Scientist: The target is a four helix bundle protein from Pseudanabaena: MSRDFITKYQELRVYQLAFEAAMSLRELEYELPEREKTLLAEPMLLAARLVFIHVAAAWHKRYAYRAFITGISEAAAQAAKAQSWIEFAVTCGYFDAEKGQEIYRQYDEIITALGRMSENASAWLVRGK

The starting nanobody, numbered sequentially along its chain, is: QVQLQESGGGLVQPGGSLRLSCAASGSISSVYRVGWYRQAPGKQREQVATINKAGKIKYADSVKGRFTISRDNAKNTVYLQMNSLKPEDTAVYYCNALRLLGRLRISESWGQGTQVTVSS

Predicted starting complex, target first:
């Protein structure tokens, strides 16, 4: 979909990918032991959800270059956190390796897409007041 | 690399039992999961049973209650105890070892396979 025709942040491919990845992680929560709830499950799921939340927030900050770039950078940071938690959980033997690898790869794609948005930030800006 | 050698296959009557063994050697410290797969003529290879480094075990629905995977860490050997064998269990059984590399890359090693034939 061309950027010229996107009118809502839900139409952004990177938003959709981040939402889908977060849902996939939510479906894996059952595989984590209770002792990992506070230190692994909660921060992992939060990071995954904050990716698309920061994308949504950044979309509504496109009137200012720095505000937009900062928001996109925050989304990328959350994606890296989610990705790191996934690697830890798989390495501990909690998640199926193939399912964990797929979601890890999805976050690679998300991080790449966010980087492209930042590199081409002027194309996303709108006139503010 | 990980080298895998299967043994214990053979011909058995329906209802019989066999115990497969898979001895692992080489770079085994990075092995994350080992397991058994099988392939019948004209069919796709399917997962039978796996055990990962945390002790988590998975079985195919078709073998639950009849097959038991176990391992002996001192011998670096994984076993598949197959009870109540059926003609449908006839296949070549392969041992598989999965290693996790950085960034969750997966590397697999396969044995040469051992034939299990269940016939009256």
């Amino acid at each position: 979909m061309s950027r010229d025709f996107i009118t809502k942040y839900q139409e952004l491919r990177v938003y959709q990918l981040a939402f889908e990845a977060a849902m996939s992680l939510r479906e894996l929560e059952y595989e984590l032991p209770e002792r990992e709830k506070t230190l692994l499950a909660e921060p992992m799921l939060l990071a995954a959800r904050l990716v698309f939340i920061h994308v949504a927030a950044a979309w509504h900050k496109r009137y200012a270059y720095r505000a937009f770039i900062t928001g996109i950078s925050e989304a990328a940071a959350q994606a890296a956190k989610a990705q790191s938690w996934i690697e830890f959980a798989v390495t501990c033997g909690y998640f199926d390796a193939e399912k964990g690898q797929e979601i890890y790869r999805q976050y690679d794609e998300i991080i790449t897409a966010l980087g492209r948005m930042s590199e081409n930030a002027s194309a996303w800006l709108v006139r503010g007041k | 690399q990980v080298q895998l050698q299967e043994s214990g296959g053979g011909l058995v009557q329906p209802g019989g039992s066999l115990r497969l063994s898979c001895a692992a050697s080489g770079s085994i410290s990075s092995v994350y999961r080992v397991g058994w797969y099988r392939q019948a003529p004209g069919k796709q290879r399917e997962q039978v049973a796996t055990i990962n480094k945390a002790g988590k075990i998975k079985y195919a629905d078709s073998v639950k209650g009849r097959f038991t995977i176990s391992r002996d860490n001192a011998k670096n050997t994984v076993y598949l105890q197959m009870n109540s064998l059926k003609p449908e269990d006839t296949a070549v059984y392969y041992c598989n070892a999965l290693r996790l590399l950085g960034r969750l890359r997966i590397s697999e090693s396969w044995g040469q396979g051992t034939q299990v034939t269940v016939s009256s």

Colleague: Structures and outcomes here are computed, with each effect judged by a prediction model's interface score and nothing measured in a lab.

Scientist: What happens on mutating the binder's leucine 104 to aspartate?

Colleague: Predicted affinity is far lower. In the starting design, this CDR3 leucine lies against the target's Ile86, Glu87, Val90, Gln101 and Tyr104, and its backbone hydrogen bonds to Gln101. The mutant has no reliable predicted placement. A charged carboxylate is probably costly to bury there, especially near Glu87. The starting design remains the current lead.

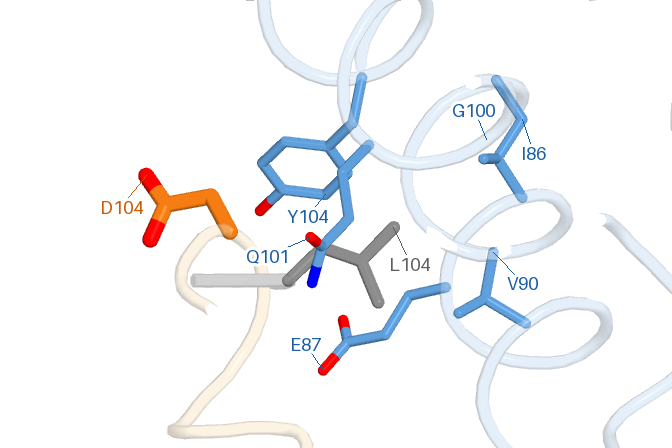
Leucine 104 to aspartate, with the old side chain gray, the new one orange, and target residues including Glu87, Val90 and Tyr104 blue. In every panel, a dashed line is a polar contact in that particular model; the description keeps to bonds found in a majority of the models.

Scientist: What about asparagine 52 to aspartate, alanine 54 to glycine and isoleucine 106 to leucine together?

Colleague: That design underperforms in silico. In CDR2, Asn52 hydrogen bonds to the backbone of target Gly93, and Ala54 rests against the same glycine. Both contacts disappear, as do the links from binder Lys53 and Lys56 to target Thr91, Glu31 and Tyr94. In CDR3, Leu106 keeps the isoleucine's contacts with target Ala97, Glu98 and Gln101. That suggests a loosened CDR2, though no mutation is isolated.

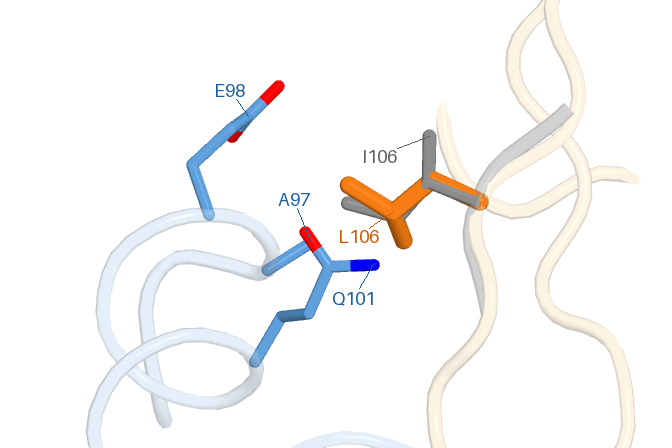
Isoleucine 106 to leucine beside target Ala97, Glu98 and Gln101.

Scientist: And leucine 98 to asparagine, in CDR3?

Colleague: It is predicted to impair binding. The leucine touches target Ala97, whereas asparagine finds no stable partner, plausibly because a polar amide is a poor match for a methyl group. Elsewhere, binder Lys56 trades its salt bridge with target Glu31 for a bond to that residue's backbone and contact with Tyr94. Binder Arg103 loses its backbone hydrogen bond to target Glu87.

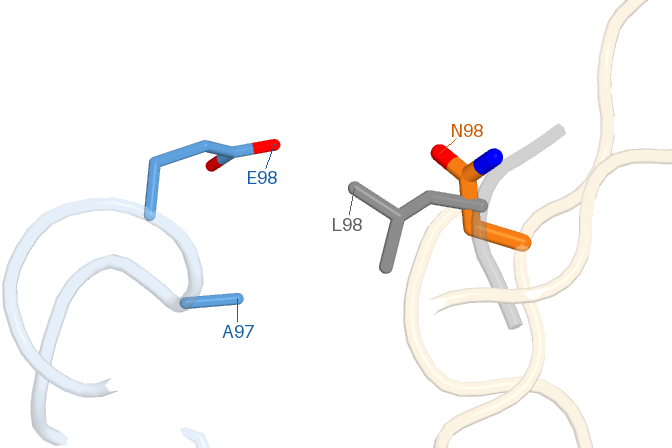
Leucine 98 to asparagine near target Ala97 and Glu98.

Scientist: How does arginine 103 to tryptophan fare?

Colleague: By the score, it is inferior to the current lead. This CDR3 arginine leans on target Tyr104, forms a salt bridge with Asp108 and bonds through its backbone to Glu87. Tryptophan retains only the Tyr104 contact, so its broad ring apparently does not make up for the polar interactions.

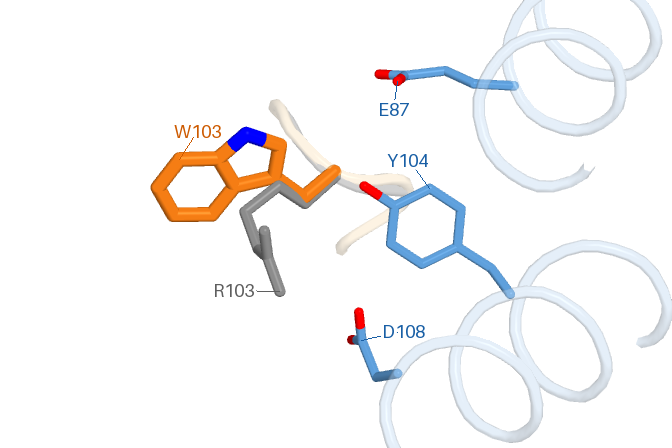
Arginine 103 to tryptophan with target Glu87, Tyr104 and Asp108.

Scientist: What does leucine 104 to proline do?

Colleague: It underperforms badly in silico, and the model cannot place the nanobody with confidence. Proline is nonpolar, but it restricts the backbone, lacks an amide hydrogen and has less reach than leucine. It could therefore disturb both the hydrogen bond to target Gln101 and the fit around Val90.

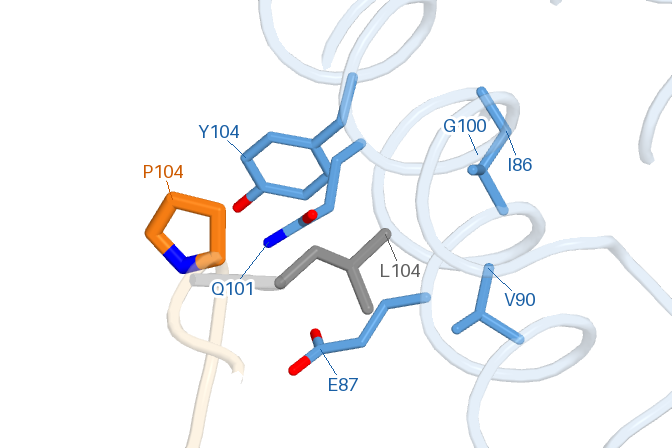
Leucine 104 to proline among target Ile86, Glu87, Val90, Gln101 and Tyr104.

Scientist: And alanine 54 to isoleucine?

Colleague: Predicted affinity is higher. Alanine reaches only target Gly93, while isoleucine also meets Tyr94 in the same loop. The larger hydrophobic side chain probably lets CDR2 cover more of that surface. This design becomes the current lead, and Ile54 is carried forward.

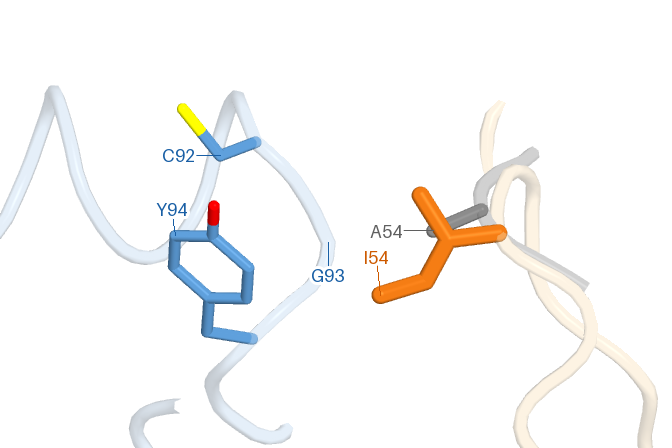
Alanine 54 to isoleucine beside target Cys92, Gly93 and Tyr94.

Scientist: What comes of combining tyrosine 32 to glycine, leucine 98 to phenylalanine and arginine 103 to tyrosine?

Colleague: The design is far inferior to the current lead by the score. Tyr32, in CDR1, hydrogen bonds to the backbones of target Val90 and Phe95 and lies across Val90, Gly93 and Ala97. Glycine removes that side chain, phenylalanine adds bulk by target Ala97, and tyrosine removes a positive charge near target Tyr104. No dependable complex emerges, and the blame cannot be divided among them.

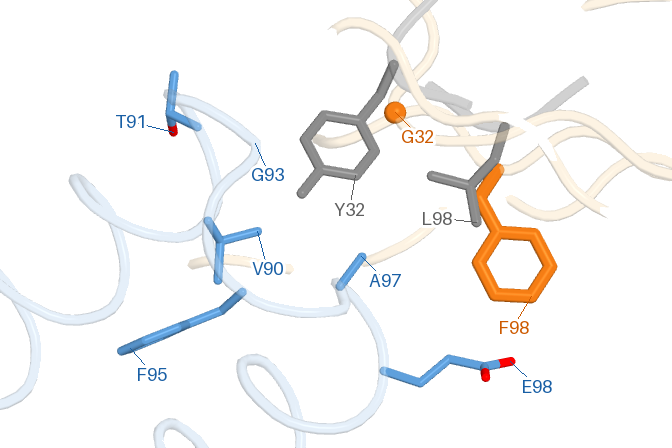
Tyrosine 32 to glycine and leucine 98 to phenylalanine, with target residues including Val90, Phe95 and Ala97.

Scientist: How about tyrosine 32 to glutamine, lysine 56 to arginine and leucine 104 to isoleucine?

Colleague: Together they are predicted to impair binding severely. Gln32 keeps the hydrogen bond to target Val90 and the contact with Ala97, but loses the rest of the tyrosine's interactions. Arg56 and Ile104 keep their predecessors' partners. Other contacts shift: binder Lys58 loses its salt bridge to target Asp96, binder Ile54 leaves target Tyr94, and the Arg103 backbone switches from target Glu87 to Thr91. With so much preserved and some packing gained, the contacts only partly explain so large a drop.

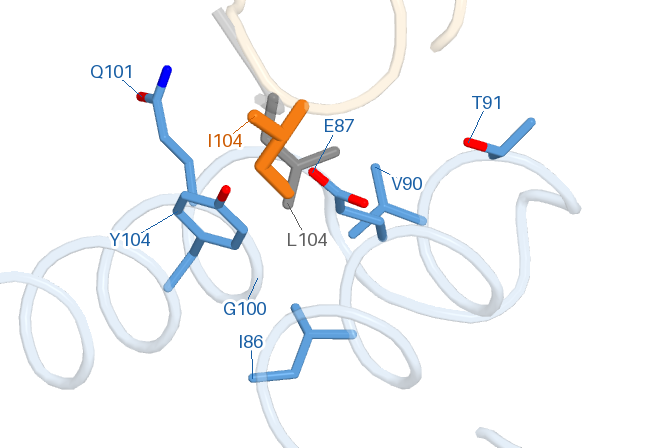
Leucine 104 to isoleucine amid target residues including Glu87, Val90, Gln101 and Tyr104.

Scientist: And arginine 33 to methionine, isoleucine 54 to glutamine and leucine 104 to asparagine?

Colleague: Predicted affinity is much lower, and the binding geometry is uncertain. Methionine cannot form the salt bridges that CDR1's Arg33 makes with target Asp96 and Glu98, and the other mutations put polar amides where hydrophobic side chains meet the target. Any of these could contribute.

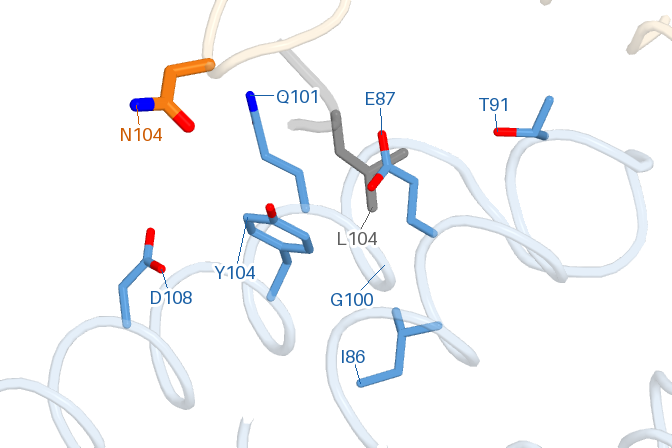
Leucine 104 to asparagine, laid onto the earlier design's pose, near target Ile86, Glu87, Gln101 and Tyr104.

Scientist: What about tyrosine 32 to glutamate alone?

Colleague: It underperforms the current lead in silico. Glutamate only grazes the target around Val90, Gly93 and Ala97, and the tyrosine's hydrogen bonds to the backbone are gone. Those losses likely outweigh a contact gained between binder Leu104 and target Ile86.

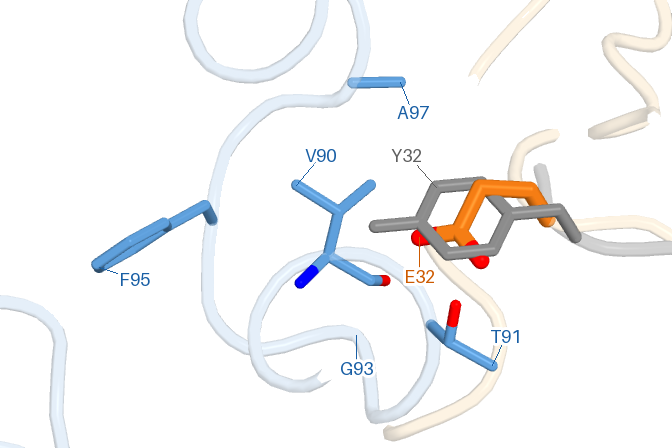
Tyrosine 32 to glutamate with target Val90, Thr91, Gly93, Phe95 and Ala97.

Scientist: What happens with tyrosine 32 to aspartate, isoleucine 57 to leucine and glutamate 108 to tyrosine?

Colleague: This design outperforms the current lead in silico and replaces it, so all three mutations join Ile54. In CDR3, Glu108 sits close to the like-charged target Glu98, while Tyr108 hydrogen bonds to it. Binder Asp32 gives up the tyrosine's contacts and just brushes target Thr91, and position 57 in CDR2 has no lasting contact before or after. Binder Lys53 also gains contact with target Cys92. Relief of charge repulsion is a plausible explanation, but the combination does not isolate it.

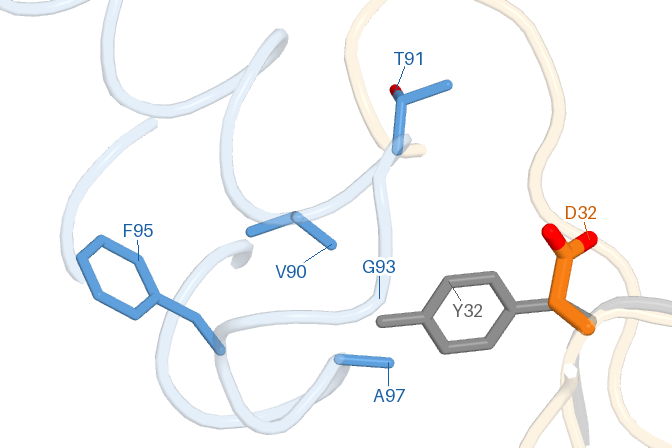
Tyrosine 32 to aspartate with target Val90, Thr91, Gly93, Phe95 and Ala97.

Scientist: How does lysine 53 to valine compare?

Colleague: It is about level with the current lead by the score, so the lysine stays. Valine loses the hydrogen bond to the backbone of target Thr91 and only skims Thr91, Cys92 and Gly93. These CDR2 contacts seem to contribute little.

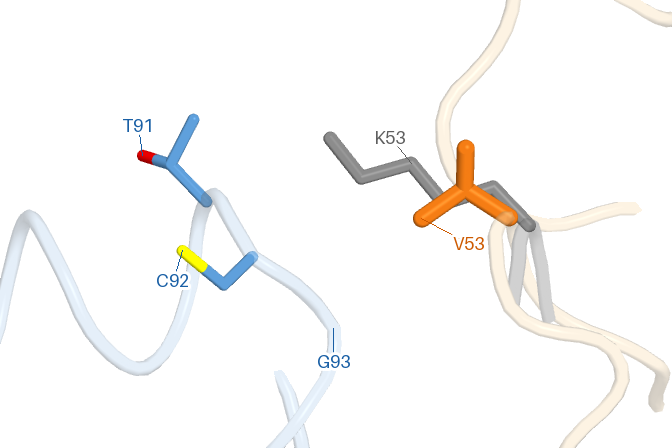
Lysine 53 to valine near target Thr91, Cys92 and Gly93.

Scientist: And isoleucine 106 to leucine by itself?

Colleague: Predicted affinity is essentially unchanged, and the mutation is not kept. Either isomer covers target Ala97, Glu98 and Gln101, although with leucine, binder Arg33 loses its bridge to target Asp96 and binder Leu98 slips off Ala97. This supports suspecting the CDR2 mutations in the earlier combination containing Leu106, though the background differs.

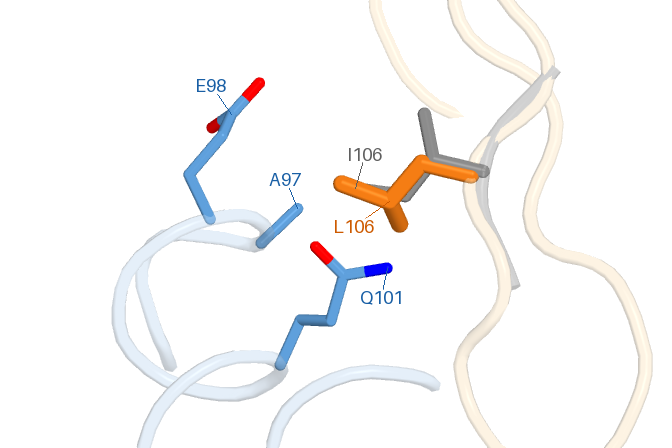
Isoleucine 106 to leucine against target Ala97, Glu98 and Gln101.

Scientist: What about leucine 100 to isoleucine?

Colleague: The design performs about the same in silico. Both side chains sit against target Val90, suggesting that this CDR3 contact tolerates either branching pattern. The current lead keeps leucine.

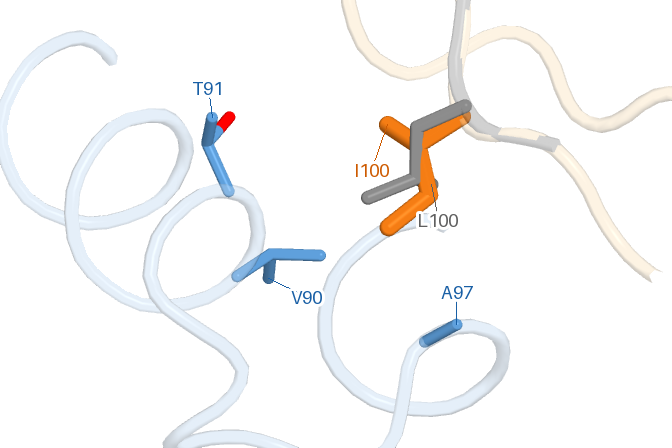
Leucine 100 to isoleucine beside target Val90, Thr91 and Ala97.

Scientist: What does valine 34 to leucine do?

Colleague: It is predicted to leave binding much as it is. Neither residue at this CDR1 position steadily engages the target, which probably explains why. Valine stays.

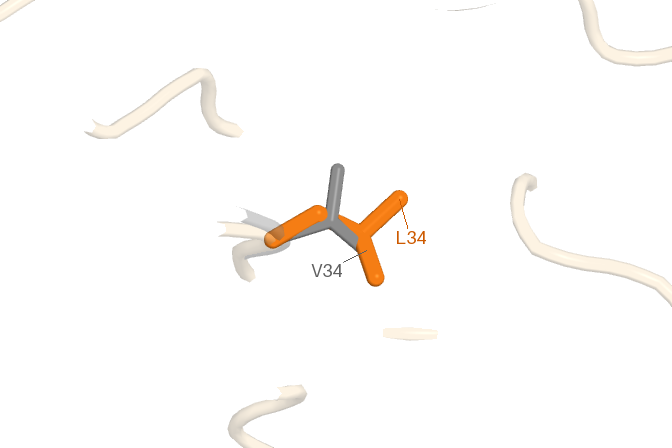
Valine 34 to leucine, with no target residue close enough to draw.

Scientist: And glycine 55 to aspartate?

Colleague: By the score it roughly ties with the current lead, and it is not carried forward. This CDR2 position makes no persistent contact either way, so the added charge is presumably too distant to matter.

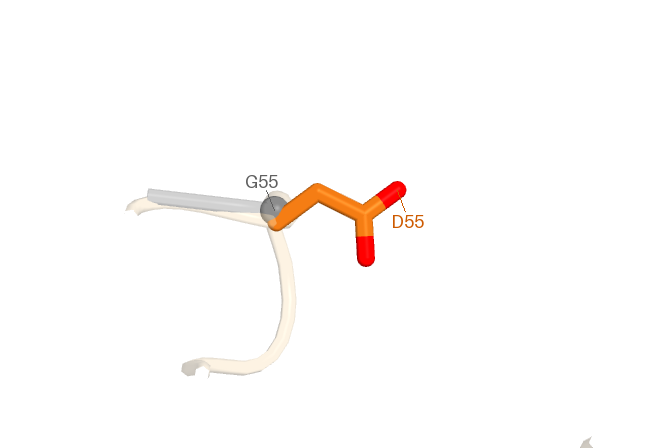
Glycine 55 to aspartate, with no target residue near enough to show.

Scientist: Which design is best overall?

Colleague: The one carrying tyrosine 32 to aspartate, alanine 54 to isoleucine, isoleucine 57 to leucine and glutamate 108 to tyrosine. It is far superior to the start by the score, and its interface is confidently predicted. Its sequence is: QVQLQESGGGLVQPGGSLRLSCAASGSISSVDRVGWYRQAPGKQREQVATINKIGKLKYADSVKGRFTISRDNAKNTVYLQMNSLKPEDTAVYYCNALRLLGRLRISYSWGQGTQVTVSS

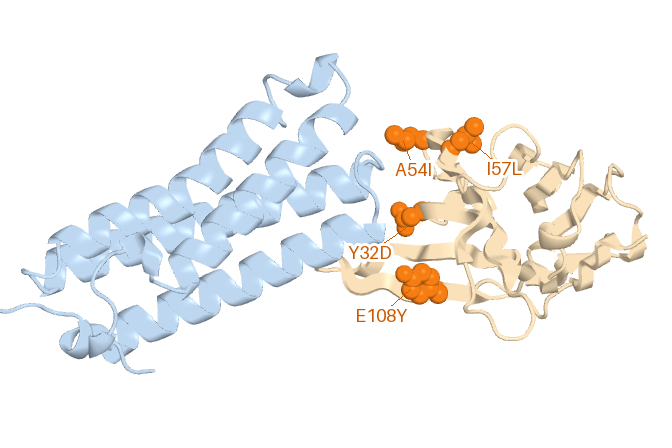
The whole final complex, with the target pale blue, the binder pale orange and the side chains that differ from the start as orange spheres.

Scientist: So what does this target want from a binder?

Colleague: The predictions favor a hydrophobic CDR3 against the helical surface around target Val90, Ala97, Gln101 and Tyr104. Binder Leu104 is central, supported by Leu98 and by either leucine or isoleucine at 100 and 106. In CDR2, they favor isoleucine over alanine at 54, covering target Gly93 and Tyr94, while binder Asn52 and Lys56 bond to that loop's backbone.

The surrounding target surface is acidic. The favored design meets target Asp96 with Arg33 and Lys58, and target Glu98 with Arg33 and a neutral hydrogen bonding tyrosine at 108. Arginine is also preferred to tryptophan at binder position 103.

The predictions argue against aspartate or proline at binder position 104 and asparagine at 98. Position 32 calls for caution, since tyrosine is superior to glutamate by the score, and aspartate appears in the best design only alongside other mutations.